User: What surface does this minibinder cover on its target, a flavin reductase from Micromonospora?

Target: MERLAEHAPATPDWTCGTCGADWPCAPKRARLLTEYGTDRPMLSVYLGACLAAAVEDLHAPGPTSLQDRFLGWLPRRPRDPASPPPT

Starting binder: QSKKEEREIIARMTFDYALDFAGIKESELSERDRREILESLRIIVENVYNGGIRLNPNDPEQPSARKGDPRKVIAALRRLSSILDRYANQ

Predicted structure:
């Protein structure tokens, strides 16, 4: 039985419930890119909603403190050489 | 309040990432479409935070009975996707 909950966030700590890394963990990032395919804009909407929940749960000093973790890891399009993808 | 300000920041941040990934410059949007995208994102952010509604497309059956209004979120997602598709395909 295949469960979509693999590598799901364990709230309120926002660690991966499968591997224990900070969510989104590397396996989840790879799966999200595959599942959304070319619909990167809607993936960013999903991660933005997660960021909003995480700001509350983690008592973050502000949304920008979590920006790279939730949104900044997303690969940029390759034909924009002036903006290399964040790591 | 500070929570309202945080949600506006997140909606704007999400807006910037979504346009960038769609290959759309904000200056290409009509003023009406720009306002509609931002309003849709505000609705999504305000109604989904605290884990109330999931937006994962592989789990579309997760409208929450929590504080958010899932029909507003679904309508906002459809409007947002429709607008972005018009610009992203040129």
């Amino acid at each position: 039985m295949e469960r979509l909950a693999e590598h799901a966030p364990a709230t309120p700590d926002w660690t991966c419930g499968t591997c224990g890394a900070d969510w989104p963990c590397a396996p989840k990032r790879a799966r999200l890119l595959t599942e959304y395919g070319t619909d990167r804009p809607m993936l960013s909407v999903y991660l933005g909603a997660c960021l909003a929940a995480a700001v509350e749960d983690l008592h973050a000093p502000g949304p920008t403190s979590l920006q790279d973790r939730f949104l900044g890891w997303l690969p940029r399009r390759p034909r924009d050489p002036a903006s290399p993808p964040p790591t | 309040q500070s929570k309202k300000e945080e949600r506006e920041i997140i909606a704007r941040m999400t807006f910037d990432y979504a346009l960038d990934f769609a290959g759309i410059k904000e200056s290409e949007l009509s003023e009406r479409d720009r306002r509609e995208i931002l309003e849709s994102l505000r609705i999504i952010v305000e109604n989904v935070y605290n884990g109330g509604i999931r937006l994962n497309p592989n789990d579309p059956e997760q409208p929450s009975a929590r504080k958010g209004d899932p029909r507003k979120v679904i309508a906002a997602l459809r409007r947002l996707s429709s607008i972005l598709d018009r610009y992203a395909n040129q």

Reply: A mostly helical, largely nonpolar patch including target Pro41, Val45, Ala52 and Pro63, bordered by charged Glu56 and Arg76. The structures and binding effects here are model predictions, so experiments might disagree.

User: The starting binder is the current lead. Tell me if glutamate in place of its Asp20 compromises binding.

Reply: Asp20 forms a salt bridge with target Arg76. Predicted binding is intact. Glutamate keeps the charge and the bridge, but only improvements are carried forward.

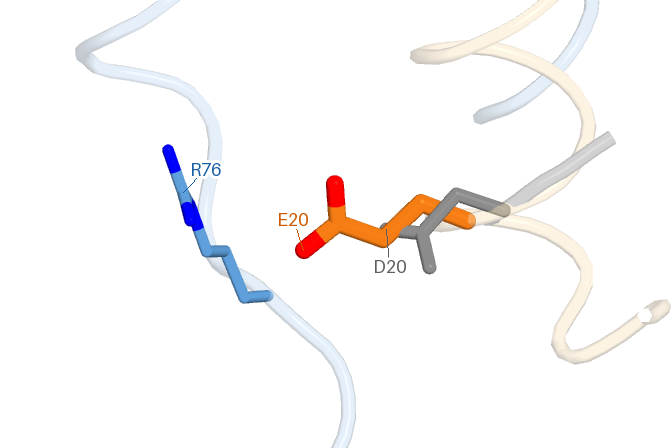
Glutamate in place of Asp20 near target Arg76, with the old side chain gray, the new orange and target residues blue. Each close-up shows one of several predicted models, with close polar atoms joined by dashes; the text goes by what most predictions agree on, which may be fewer bonds.

User: Could valine, leucine and isoleucine in place of Tyr49, Pro57 and Asp59 give a tighter hold?

Reply: Tyr49 touches target Ala52, Pro57 touches target Tyr36, and Asp59 has no steady partner. The modelled hold stays similar. Valine still reaches Ala52, suggesting the ring is dispensable.

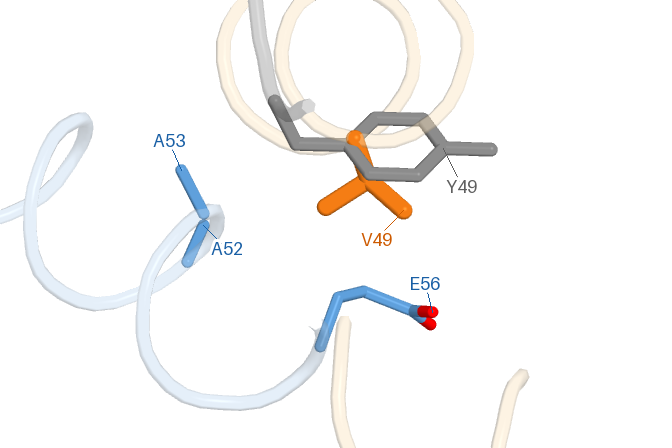
Valine in place of Tyr49, near target Ala52 and Glu56.

User: Do glutamine in place of Lys3 and leucines in place of Ile10 and Ala22 weaken or strengthen association?

Reply: Lys3 pairs with target Glu56, Ile10 meets target Leu51, Ala52 and Pro63, and Ala22 meets target Pro41. Predicted association weakens greatly. This candidate cannot be placed reliably, so the cause is unclear.

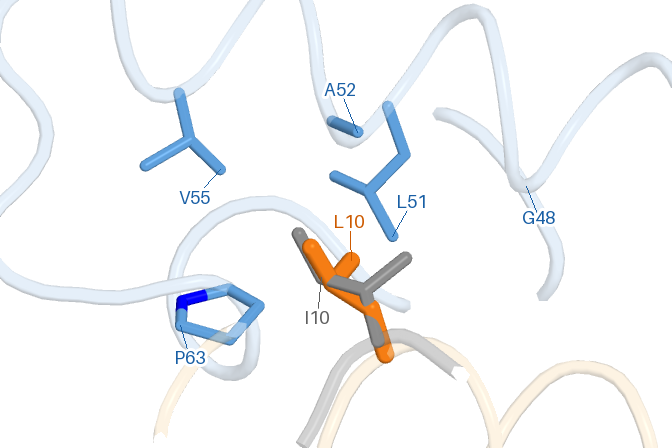
Leucine in place of Ile10, near target Leu51, Ala52 and Pro63.

User: Categorise the effect on affinity of arginine, glutamate and aspartate in place of Ile9, Asp20 and Asn50.

Reply: Ile9 touches target Pro63, Asp20 pairs with target Arg76, and Asn50 lacks a partner. The set is computed to be affinity-neutral, perhaps because both contacts survive.

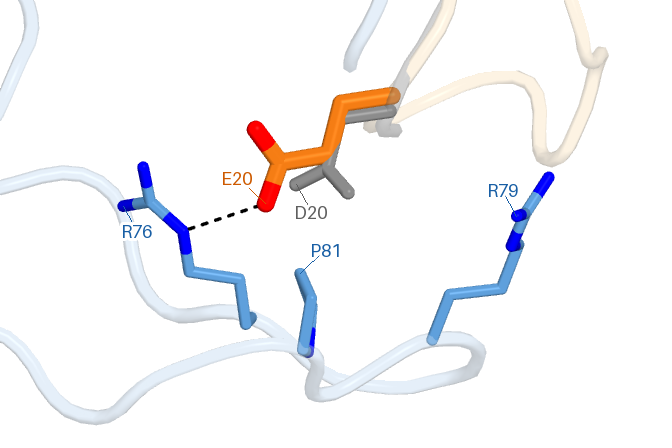
Glutamate in place of Asp20, near target Arg76, Arg79 and Pro81.

User: State whether alanine in place of Leu41 is favourable or unfavourable.

Reply: Leu41, on the binder's second helix, rests against target Val45. The prediction is strongly unfavourable. That contact disappears and the binder shifts, probably because alanine is too short to fill the space.

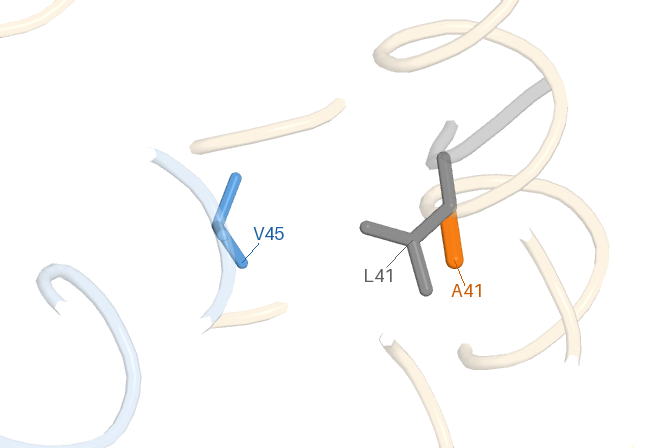
Alanine in place of Leu41, near target Val45.

User: Does the candidate with tryptophan, methionine and histidine in place of Ala18, Tyr49 and Asn56 lose affinity?

Reply: The originals touch target Pro41, Ala52 and Tyr46, respectively. Predicted affinity is preserved. The binder shifts, with tryptophan covering target Pro41 and Val45, methionine keeping Ala52, and histidine losing contact. Gains may offset losses.

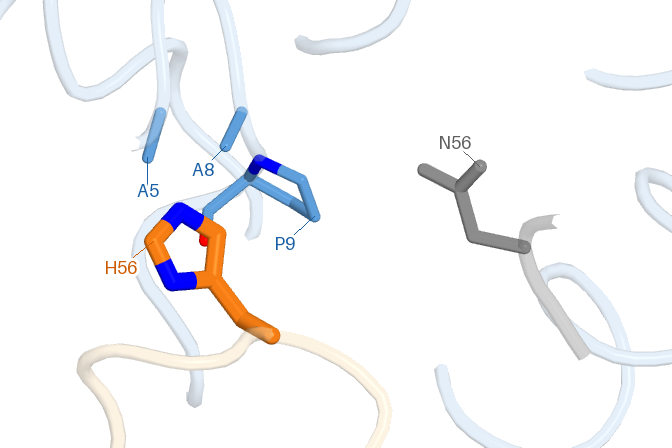
Histidine in place of Asn56, near target Ala5, Ala8 and Pro9, with the old binder overlaid on the new pose.

User: Tell me if leucine in place of Ala22, with isoleucines in place of Asn56 and Leu80, compromises binding.

Reply: The originals meet target Pro41, Tyr46 and Val45, respectively. Predicted binding is badly compromised. Leu22 trades Pro41 for a backbone hydrogen bond to target Arg77, Ile56 adds target Tyr36, and Ile80 loses Val45. The lost packing may be responsible.

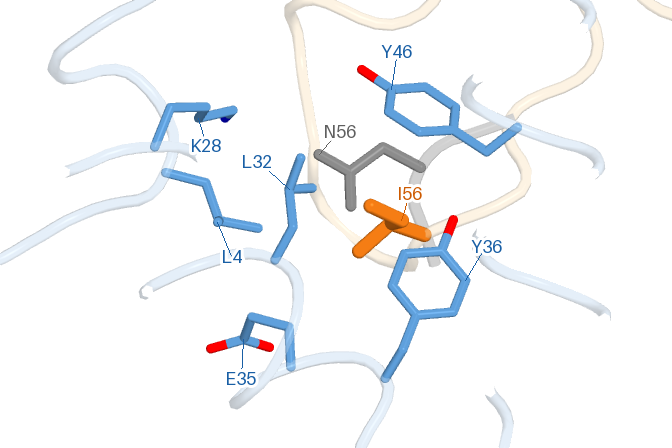
Isoleucine in place of Asn56, near target Tyr36 and Tyr46.

User: Could glutamates in place of binder Phe21 and Val45, with methionine in place of Leu41, tighten the hold?

Reply: Phe21 lies against target Arg40, Pro41, Ser44 and Leu74. Binder Val45 grazes target Ala52, and Leu41 meets target Val45. The modelled hold is looser. The binder shifts, Glu21 pairs with Arg40 but loses Leu74, Glu45 meets Ala52, and Met41 only brushes its partner. The new salt bridge apparently cannot replace nonpolar packing.

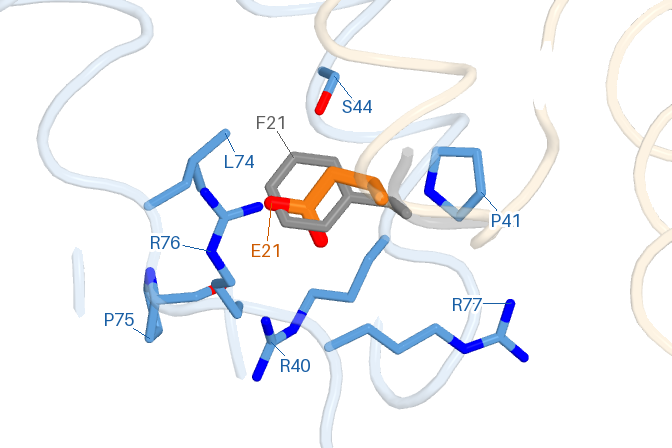
Glutamate in place of Phe21, near target Arg40, Pro41 and Leu74.

User: Does isoleucine in place of Gly51 weaken or strengthen association?

Reply: Gly51, in the second helix, makes no lasting target contact. Predicted association weakens. Isoleucine makes none either, while the nearby loop gains polar contacts and binder Leu80 leaves target Val45. Glycine may allow a backbone shape that isoleucine resists.

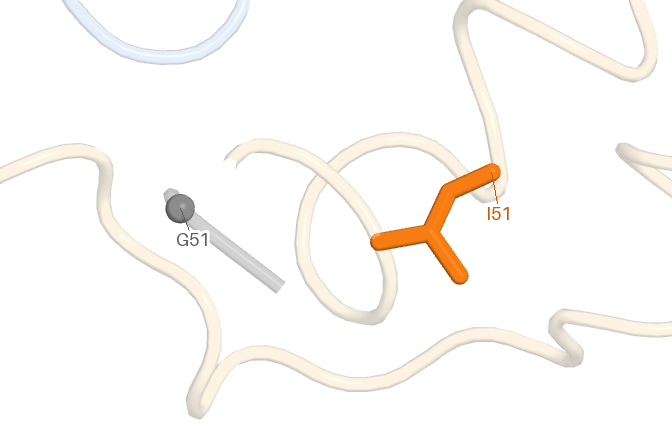
Isoleucine in place of Gly51, with the old binder overlaid on the new pose.

User: Categorise glutamine, isoleucine and lysine in place of Ala18, Leu55 and Asn58.

Reply: Ala18 touches target Pro41. In the loop, Leu55 contacts target Tyr36 and Tyr46, and Asn58 contacts target Leu4 and Glu35. The set is predicted to be sharply affinity-reducing. No dependable structure emerges to explain why.

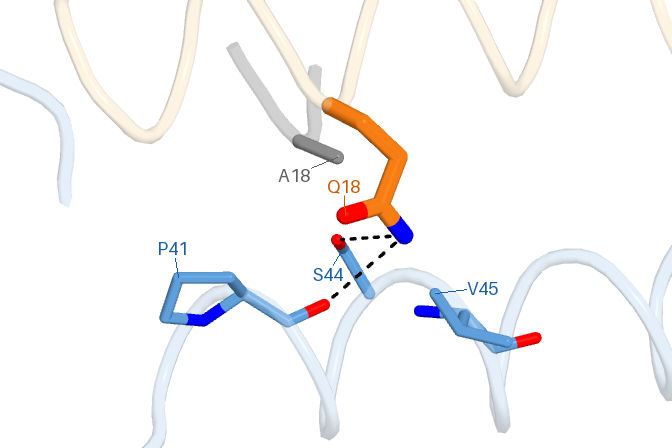
Glutamine in place of Ala18, near target Pro41, Ser44 and Val45.

User: State whether valine in place of Ala18 is favourable or unfavourable.

Reply: Ala18 faces target Pro41 from the first helix. The mutation is predicted to be favourable, and this candidate becomes the current lead. Valine touches the same proline and may fit more snugly, though the contacts alone don't explain the gain, as a few are lost elsewhere.

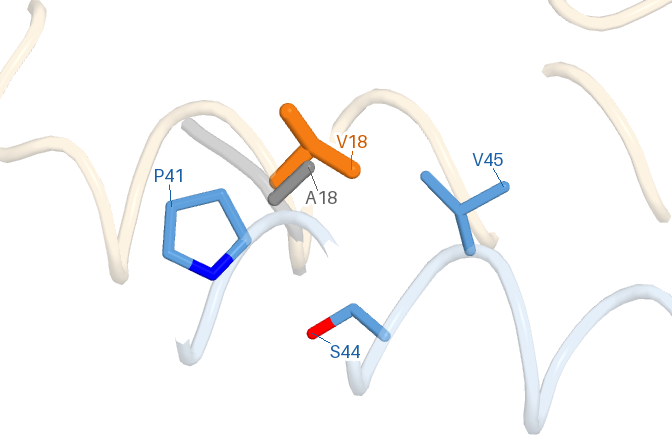
Valine in place of Ala18, near target Pro41, Ser44 and Val45.

User: Does that lead lose affinity with phenylalanines in place of Ile9 and Glu61, and isoleucine in place of Tyr17?

Reply: Ile9 touches target Pro63, and Glu61 has no partner. Tyr17 hydrogen-bonds to target Gln67 and lies against target Leu71, Gly72 and Pro86. Much predicted affinity is lost. Phe9 keeps Pro63, but Ile17 reaches only target Ser44 and Leu71. Losing tyrosine's ring and hydroxyl is a plausible cause.

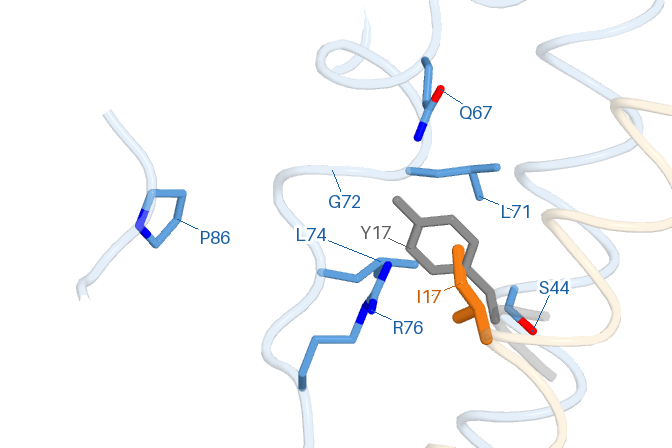
Isoleucine in place of Tyr17, near target Ser44, Gln67 and Leu71.

User: Tell me if isoleucine in place of Leu77 compromises binding.

Reply: Leu77, on the third helix, grazes target Met42 and Val45. Binding is expected to stay intact. Isoleucine still brushes Met42, so this similar side chain probably changes little.

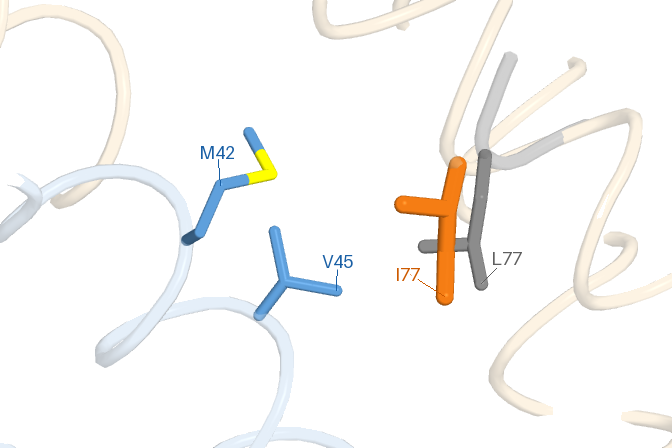
Isoleucine in place of Leu77, near target Met42 and Val45.

User: Could asparagines in place of Gln1 and Asp59, with leucine in place of Pro60, tighten the hold?

Reply: None of these residues steadily touches the target. The modelled hold is tighter, and all three mutations join Val18 in the current lead. Leu60 settles against target Met42 and Tyr46, while binder Pro57 gains target Leu4, Tyr46 and a backbone hydrogen bond to Tyr36. Broader loop packing may explain the gain, though no mutation is tested alone.

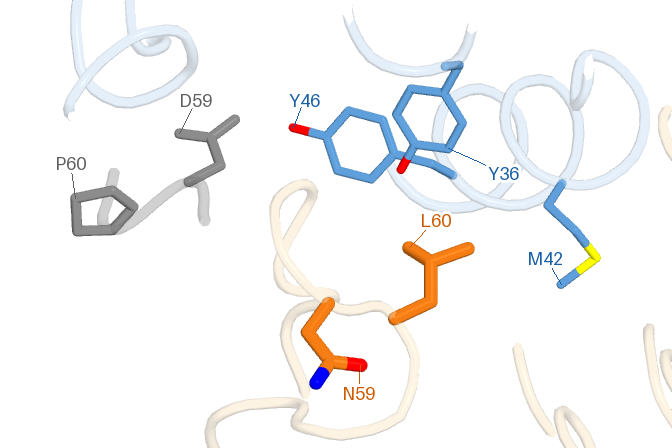
Leucine and asparagine in place of Pro60 and Asp59, near target Tyr36, Met42 and Tyr46, with the old binder overlaid on the new pose.

User: Do asparagine, valine and leucine in place of Lys3, Phe21 and Val48 weaken or strengthen association?

Reply: Lys3 pairs with target Glu56, Phe21 covers target Arg40, Pro41 and Leu74, and Val48 meets target Ala49 and Ala53. Predicted association weakens greatly. Val21 keeps its partners, but the salt bridge goes, Leu48 misses Ala53, and binder Val18 leaves Pro41. These losses may add up.

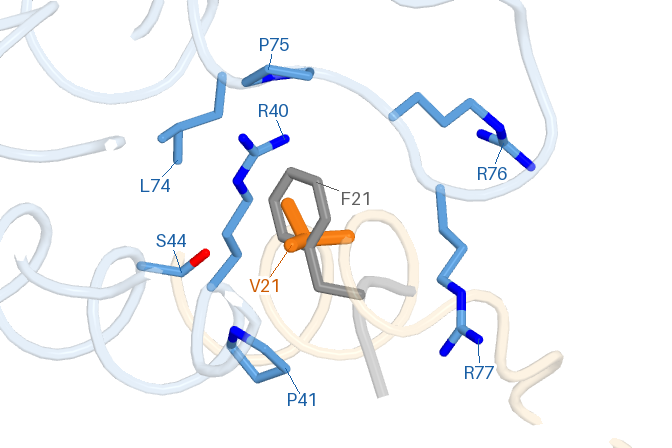
Valine in place of Phe21, near target Arg40, Pro41 and Leu74.

User: Categorise histidine in place of Tyr49.

Reply: Tyr49 touches target Ala52 and now hydrogen-bonds to target Glu56. The mutation is computed to be affinity-neutral. Histidine keeps only Ala52, suggesting the hydrogen bond adds little.

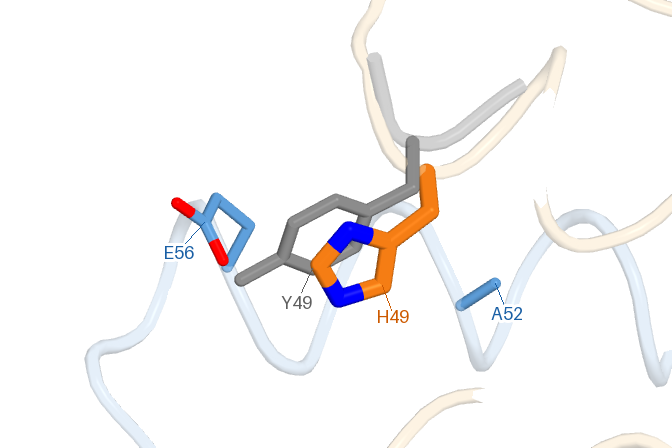
Histidine in place of Tyr49, near target Ala52 and Glu56.

User: State whether arginine, leucine and alanine in place of Lys3, Phe21 and Leu80 are favourable or unfavourable.

Reply: Lys3 pairs with target Glu56, Phe21 covers target Arg40, Pro41 and Leu74, and Leu80 meets target Val45. The prediction is strongly unfavourable. Arg3 and Leu21 keep those partners, but Ala80 loses contact, and some loop contacts go too. The smaller nonpolar side chains may pack less fully.

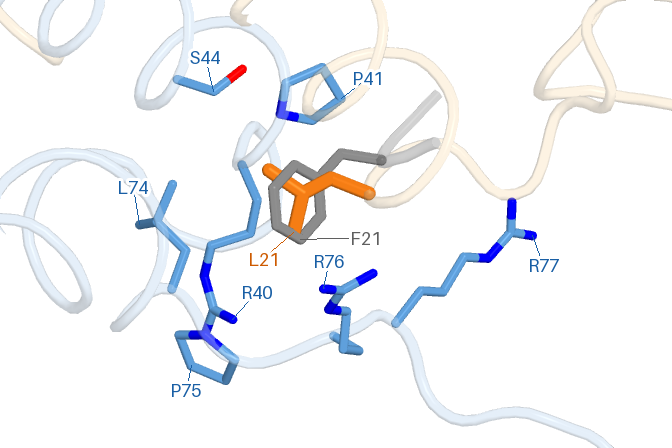
Leucine in place of Phe21, near target Arg40, Pro41 and Leu74.

User: Which candidate is best overall?

Reply: The one with valine in place of Ala18, asparagines in place of Gln1 and Asp59, and leucine in place of Pro60. It is predicted to bind far better than the starting design, with a confidently modelled interface.

Final binder: NSKKEEREIIARMTFDYVLDFAGIKESELSERDRREILESLRIIVENVYNGGIRLNPNNLEQPSARKGDPRKVIAALRRLSSILDRYANQ

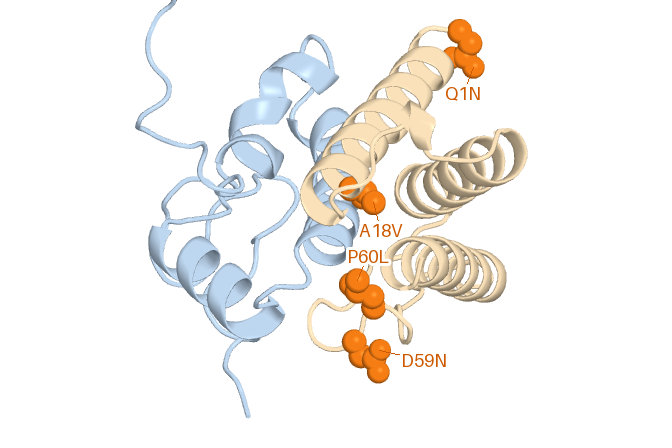
The final complex, with the target pale blue, the binder pale orange and the mutated side chains as orange spheres.

User: What does this target want from a binder?

Reply: The predictions favour nonpolar cover for its helical face. The clearest evidence supports binder Val18 against target Pro41 and binder Leu41 against target Val45. Combined mutations also point, less surely, to binder Leu60 on target Met42 and Tyr46, aromatic Tyr17 and Phe21 by target Gln67 and Leu74, and a positive binder residue 3 opposite target Glu56. Either acidic side chain at binder position 20 pairs with target Arg76, and binder position 49 tolerates variety.

The predictions argue against trimming binder Leu41 to alanine or putting isoleucine in place of Gly51. Enlarging binder Ala22 or replacing Phe21 or Leu80 also looks risky, though those mutations appear only alongside others.